Designing an antibody Fv against a Mesorhizobium DUF551 protein

The surface covered by this antibody was a patch of strand and neighbouring loops on a DUF551 domain-containing protein from Mesorhizobium, where hydrophobic side chains lie among polar and charged ones.

The target sequence was: MWNPIASAPYGRSLEVAVIDDDGLHTLIFPCEKGREGWKNATNGARVDIRPTHWRDWEPKNKQPG

The starting heavy and light variable domains were: VH: QVQLVQSGAEVKKPGSSVKVSCKASGYTSPLHDANWVRQAPGQGLEWIGQILSGFRLRNYNAKFQGRVTITVDKSTTTAYMELSSLRSEDTAVYFCAGLNKETYTYGFGYWGQGTTVTVSS VL: DIQMTQSPSSLSASVGDRVTITCKASQDINSSLAWYQQKPGKAPKFLIYYASNLGWGVPDRFSGSGSGTDFTLTISSLQPEDFATYFCQQLYSVPLTFGQGTKLEIK

Structure prediction before any mutation:
């Protein structure tokens, strides 16, 4: 379940997405919403992104196939 | 399933530019999240950069900053890497690569066949 | 940038041997590490993701382990088709750097 970005909490590891006419676009790293914009939650680096949706970060440890 | 097919070999003069194409078939996600990697003769793999087009992000290895442009044409399902101001040390095989997001893998699961670029006078 | 250092740079082994290749990151990368196999004239082939998970169709004689800074690729019983060059890659942060490679040769 994807939530609209306006409801994204601060200070928590999130999976962020852009949902547009081409489909769902995700990142391979968790992001954190900060007062000064978005950060890569694994290393603290600022990322200049405009996500449209969010959900809680779940480590992707799923076996192929 | 997913295939990445690259443009043919190029021979270039120093100071010129090269634009390598990478066409995805049967799958559009690698096109939006394209990575480029090169390998000089007898050398290891070197990440050049990526485009995350849904996020409007381009990340380049600082070594190539100012000389490389990575783009995507969604209408033809093709990614491009253009490298300008070529030097002899840019002689390499250039690969496009993409993540396998269908299976939540954290690695380049899809690779093009490579494009040899030779820079010589 | 995160530097990835592989050891050894090359090794010779016989069919049936157990082979271990290591990869060391210059900083903690959690488990965001992949391994690839490359044969001459070919594109790299994906082997291992997230340090320890086998890629689709990869034989189970390949295994990966480690987290943080120290990682290992193991081939439990070397086969003739396993003679190749092996690369690790961190996917923790850009630039998504590779190790320098380990060439595995037939003894």
């Amino acid at each position: 379940m994807w939530n609209p970005i306006a409801s994204a909490p601060y200070g928590r590891s999130l999976e962020v997405a852009v949902i547009d006419d081409d489909g769902l676009h995700t990142l391979i790293f968790p992001c954190e919403k900060g007062r000064e914009g978005w950060k890569n939650a694994t290393n603290g680096a600022r990322v200049d992104i405009r996500p449209t949706h969010w959900r809680d970060w779940e480590p992707k440890n799923k076996q192929p196939g | 399933q997913v295939q990445l097919v690259q443009s043919g070999a190029e021979v270039k003069k120093p100071g010129s530019s090269v634009k390598v194409s990478c066409k995805a078939s049967g799958y559009t996600s690698p096109l939006h999240d394209a990575n480029w990697v090169r390998q000089a003769p007898g050398q290891g793999l070197e990440w050049i950069g990526q485009i995350l087009s849904g996020f409007r992000l381009r990340n380049y290895n600082a070594k190539f900053q100012g000389r490389v442009t990575i783009t995507v044409d969604k209408s033809t399902t093709t990614a491009y890497m253009e490298l300008s101001s070529l030097r002899s040390e840019d002689t390499a095989v250039y690969f496009c690569a993409g993540l396998n997001k269908e299976t939540y893998t954290y690695g380049f699961g899809y690779w093009g066949q490579g494009t040899t670029v030779t820079v010589s006078s | 940038d995160i530097q990835m250092t592989q050891s050894p740079s090359s090794l010779s082994a016989s069919v049936g041997d157990r082979v271990t290749i290591t990869c060391k990151a210059s900083q903690d990368i959690n488990s965001s590490l992949a391994w690839y196999q490359q044969k001459p004239g070919k594109a790299p082939k994906f082997l291992i993701y997230y340090a320890s998970n086998l890629g689709w169709g990869v034989p189970d004689r390949f295994s990966g382990s480690g987290s943080g800074t120290d990682f290992t690729l193991t081939i439990s019983s070397l086969q003739p088709e396993d003679f190749a060059t092996y690369f690790c890659q961190q996917l923790y942060s850009v630039p998504l750097t590779f190790g320098q490679g380990t060439k595995l040769e037939i003894k």

None of these binders was made or assayed, so every structure and binding effect is a prediction. Numbering runs sequentially along each chain, and antibody residues are marked heavy or light.

At the outset, heavy F55 lay against target V16, A17, V18, H25, T26, L27 and I49. Heavy K101 and light Y92 hydrogen-bonded to the target backbone at T26 and T42, respectively, while heavy K74, in the framework, formed a salt bridge with target D22. Each variant was built on, and compared with, the best design so far, called the working design.

1. Heavy G54T with light Y92F was expected to be a much weaker binder. Heavy G54, in CDR-H2, had grazed target V18 and H25, and light Y92, in CDR-L3, had rested on target T42. The variant could not be placed reliably, leaving the responsible change unclear, and both were dropped.

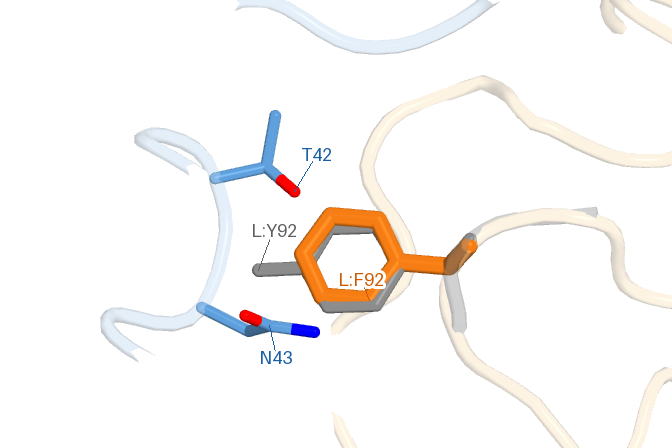
Light Y92F, overlaid on the earlier design's pose, is shown near target T42 and N43, with the old side chain gray, the new one orange and target residues blue. In every panel, a dashed line is a polar contact in that particular model; the text goes by what most predictions agree on, which may be fewer bonds.

2. Light Y92H left predicted affinity about the same. Histidine preserved the packing and the hydrogen bond to the backbone of target T42, and added further hydrogen bonds to that residue. These brought no evident advantage, so tyrosine stayed.

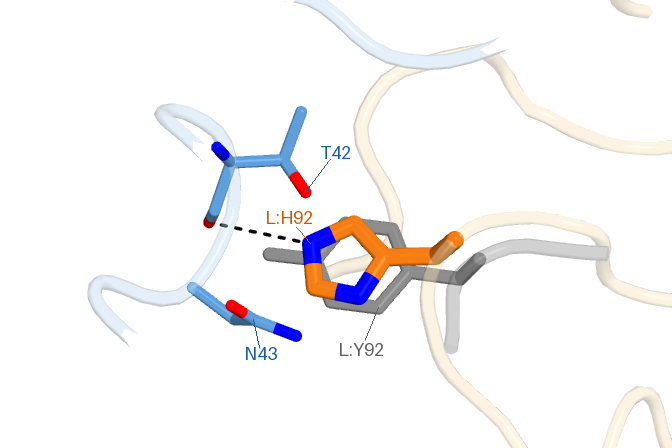
Light Y92H is shown with target T42 and N43.

3. Light S32W was expected to enhance affinity. This CDR-L1 serine had made no lasting contact, whereas tryptophan reached target F29 and T42, plausibly burying exposed surface under its broad ring. Elsewhere, heavy K101 and Y104 gained contacts while heavy L57 and light L91 lost some. The change entered the working design.

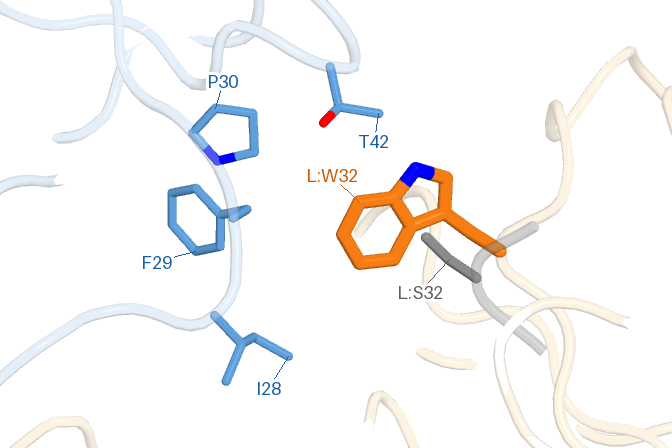
Light S32W is shown with target I28, F29, P30 and T42.

4. Heavy G54T with light S93E underperformed severely in silico and was discarded. Light S93, in CDR-L3, had only brushed target N43, and the variant had no dependable binding geometry. Suspicion falls on heavy G54T, shared with variant 1, since glycine permits tight turns that threonine resists, but that change was never tried alone.

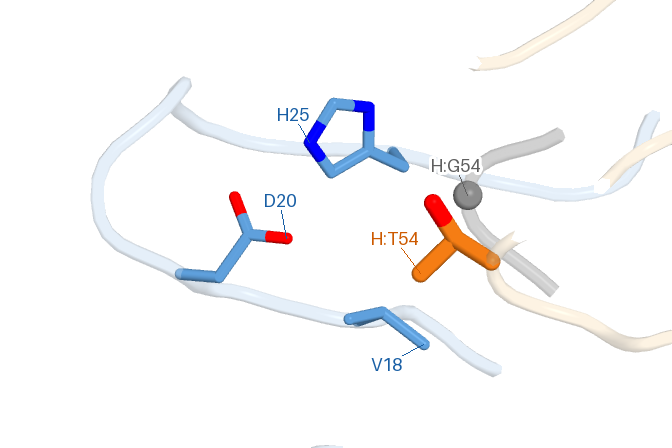
Heavy G54T appears beside target V18, D20 and H25.

5. With light Y92T, the modelled interface deteriorated. Threonine still hydrogen-bonded to target T42 but gave up tyrosine's packing against T42 and N43, along with a hydrogen bond to N43. Since histidine had been tolerated, a ring lying on this loop probably helped. Tyrosine was retained.

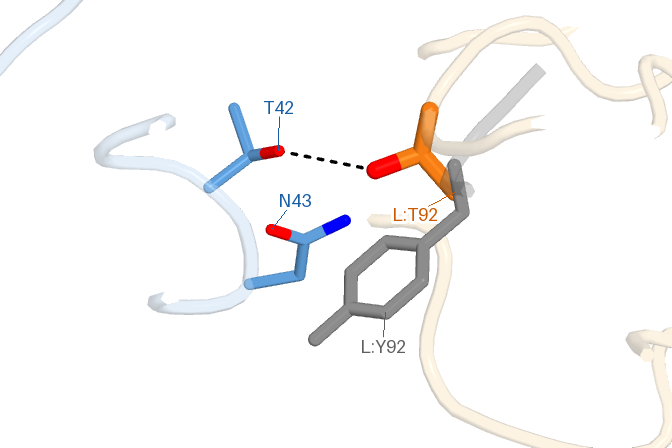
Light Y92T appears beside target T42 and N43.

6. Heavy F55L was expected to reduce affinity sharply. This CDR-H2 phenylalanine had nestled among target V16 to V18, H25 to L27, I49 and P51, and with leucine no trustworthy placement emerged. Although also hydrophobic, leucine is smaller and not flat, so it probably filled the pocket poorly. Phenylalanine stayed.

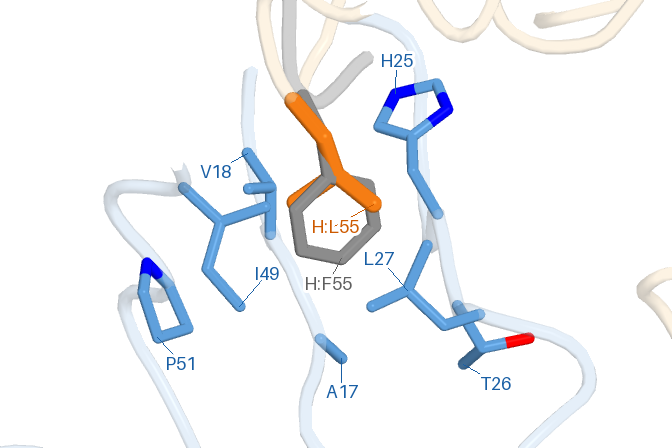
Heavy F55L is shown with target A17, V18, H25, T26, L27, I49 and P51.

7. For heavy H32S, the predicted effect was negative. The CDR-H1 histidine had leaned on target H25, which the shorter serine scarcely reached. Heavy K101 also lost its packing on target I28, and heavy Y104 its hydrogen bond to target R55, suggesting a wider loosening. The change was rejected.

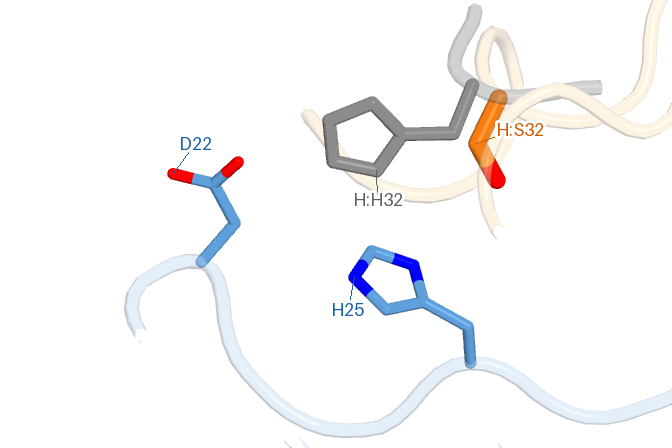
Heavy H32S is drawn with target D22 and H25.

8. Heavy Y104K performed about as well as the working design in silico. In CDR-H3, the tyrosine had hydrogen-bonded to target E15 and R55. Lysine formed a salt bridge with E15 but brought its positive charge near R55, so attraction and repulsion may have cancelled. The working design was left unchanged.

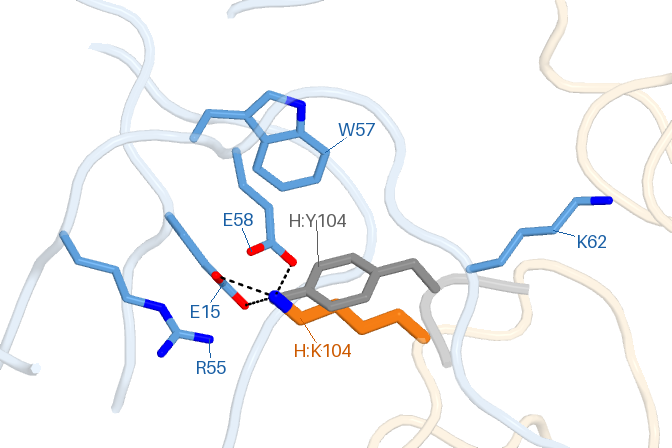
Heavy Y104K is drawn with target E15, R55, W57, E58 and K62.

9. Heavy L52Y was expected to give a much stronger binder. The CDR-H2 leucine had merely skimmed target L27, whereas tyrosine packed against both L27 and F29, and light W32 gained contact with target P30. The longer aromatic side chain apparently closed a gap over this hydrophobic loop, and it was carried forward.

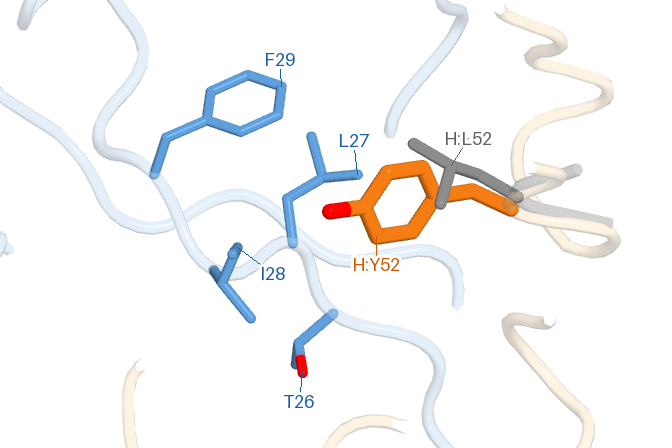
Heavy L52Y is shown with target T26, L27, I28 and F29.

10. Heavy F55W with heavy K101L underperformed in silico. Tryptophan kept the pocket contacts, adding target P51 and a hydrogen bond to the target T26 backbone. Leucine, in CDR-H3, still touched target I28 but lost lysine's packing and hydrogen bond at T26. Either change could have carried the cost, and neither was kept.

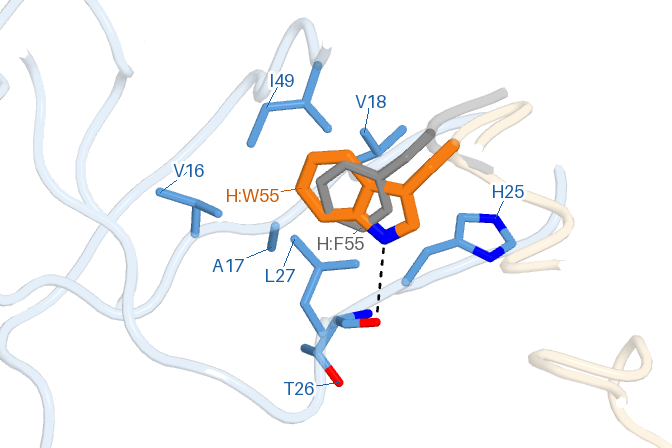
Heavy F55W appears among target V16 to V18, H25 to L27 and I49.

11. Heavy K101V was expected to give a weaker binder. Valine hardly reached target T26 and I28 and could not hydrogen-bond through its side chain. Lysine, which stayed, seemed to serve two purposes, laying its hydrocarbon stem along the loop and offering its amine to the backbone.

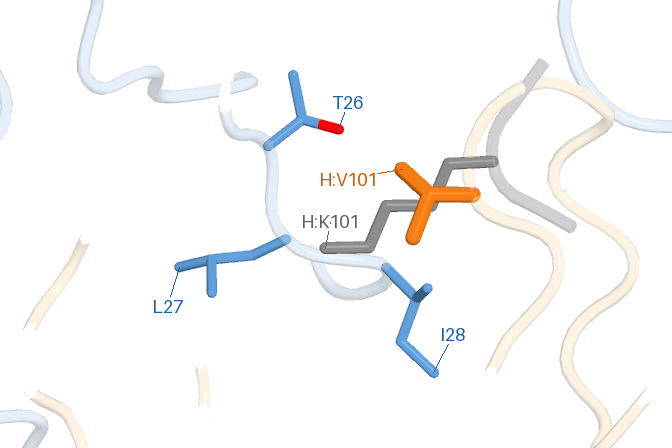
Heavy K101V appears beside target T26, I28 and the intervening L27.

12. With heavy K101R and heavy Y104R, the modelled interface deteriorated. Heavy R101 held no stable contact, losing target T26 and I28, which suggests that positive charge alone was insufficient there. Heavy R104 exchanged tyrosine's contacts for a salt bridge to target E15, close to the like charge of target R55. The effects could not be separated, and both changes were dropped.

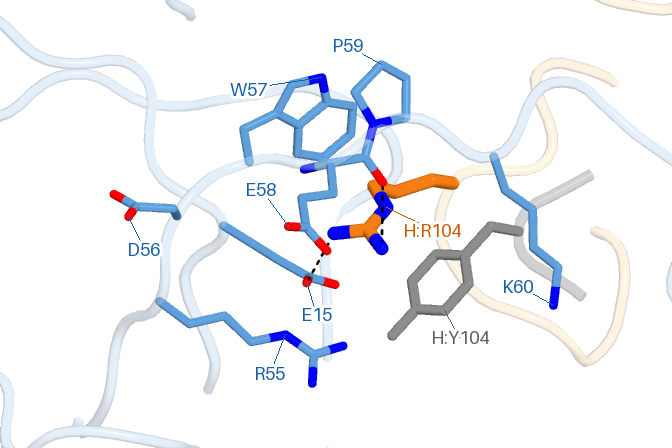
Heavy Y104R is shown with target E15 and the stretch from R55 to K60.

13. Heavy L57I was expected to reduce affinity. This CDR-H2 leucine had made glancing contact with target L27, F29, D48 and I49, while isoleucine settled against I49 alone. Those contacts do not clearly explain the loss. Leucine remained.

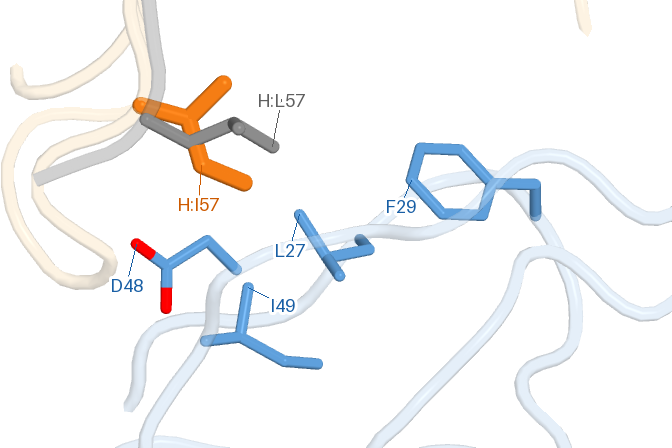
Heavy L57I is drawn with target L27, F29, D48 and I49.

14. For heavy F55Y, the predicted effect was strongly negative. Tyrosine retained the pocket packing and even added hydrogen bonds to the backbone of target V16, A17, V18 and H25. Perhaps stripping water from its hydroxyl and squeezing it into a snug pocket cost more than those bonds returned. Phenylalanine was kept.

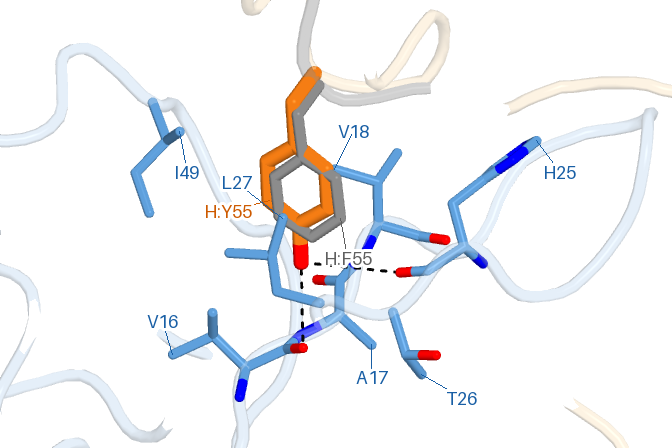
Heavy F55Y appears among target V16 to V18, H25 to L27 and I49.

15. Heavy Y104K with heavy Y106T outperformed the working design in silico, and both CDR-H3 changes were adopted. Lysine replaced hydrogen bonds to target E15 and R55 with an E15 salt bridge and packed against target W57, though still near R55. Heavy Y106 had covered target I28, W57 and K60, whereas threonine only grazed I28. The smaller residue may have freed W57 for lysine, but heavy Y104K had been neutral on an earlier design and heavy Y106T was never isolated, so neither earns the credit alone.

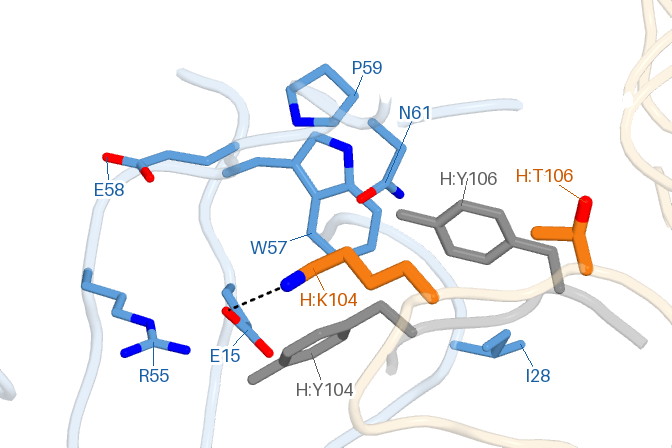
Heavy Y104K and Y106T are shown with target residues including E15, I28, R55 and W57.

16. Light S31N had an essentially neutral predicted effect. Neither serine nor asparagine at this CDR-L1 position engaged the target consistently, which probably explains why the swap mattered so little. It was not adopted.

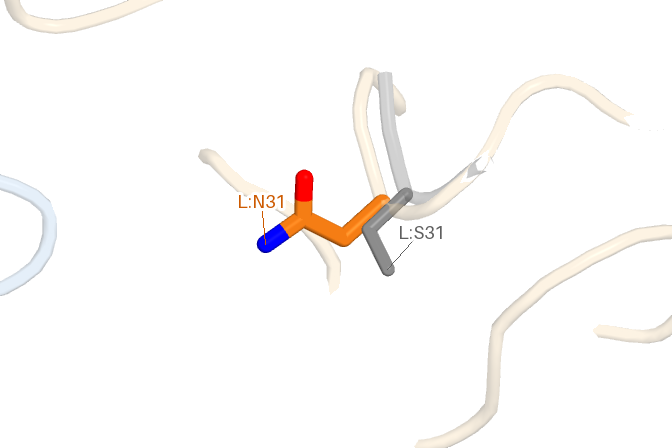
Light S31N is shown with no target residue near enough to draw.

The best design overall carried light S32W with heavy L52Y, Y104K and Y106T. Its interface was modelled with confidence, and it was expected to be a much stronger binder than the starting antibody.

Its sequences were: VH: QVQLVQSGAEVKKPGSSVKVSCKASGYTSPLHDANWVRQAPGQGLEWIGQIYSGFRLRNYNAKFQGRVTITVDKSTTTAYMELSSLRSEDTAVYFCAGLNKETKTTGFGYWGQGTTVTVSS VL: DIQMTQSPSSLSASVGDRVTITCKASQDINSWLAWYQQKPGKAPKFLIYYASNLGWGVPDRFSGSGSGTDFTLTISSLQPEDFATYFCQQLYSVPLTFGQGTKLEIK

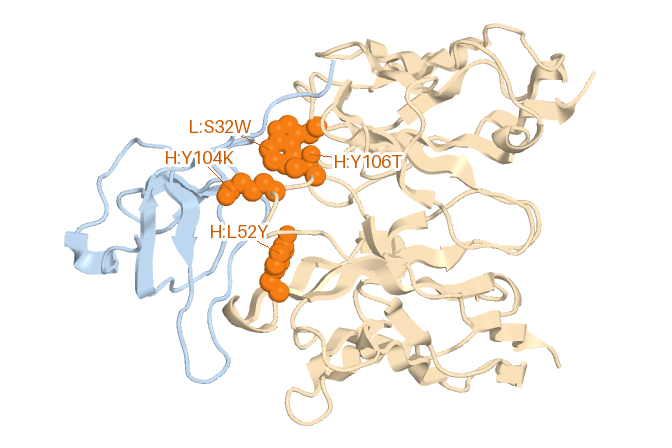
The final complex is shown with the target pale blue, the binder pale orange and side chains that differ from the start as orange spheres.

For this target, the predictions favored phenylalanine at heavy 55, in the pocket lined by target V18, L27 and I49, and large aromatics at heavy 52 and light 32 against the loop around target F29. They favored lysine at heavy 101 for the target T26 backbone, histidine at heavy 32 against target H25, leucine at heavy 57, and tyrosine or histidine at light 92 on target T42. Lysine at heavy 104, facing target E15, was favored together with threonine at heavy 106. The salt bridge from heavy K74 to target D22 persisted but was never probed.

The predictions argued against leucine or tyrosine at heavy 55, short side chains at heavy 32, heavy 101 and light 92, and, less certainly, threonine in place of heavy G54. Extra hydrogen bonds were a poor guide on their own, and the clearest predicted gains came from placing aromatic rings where the antibody had been making little contact.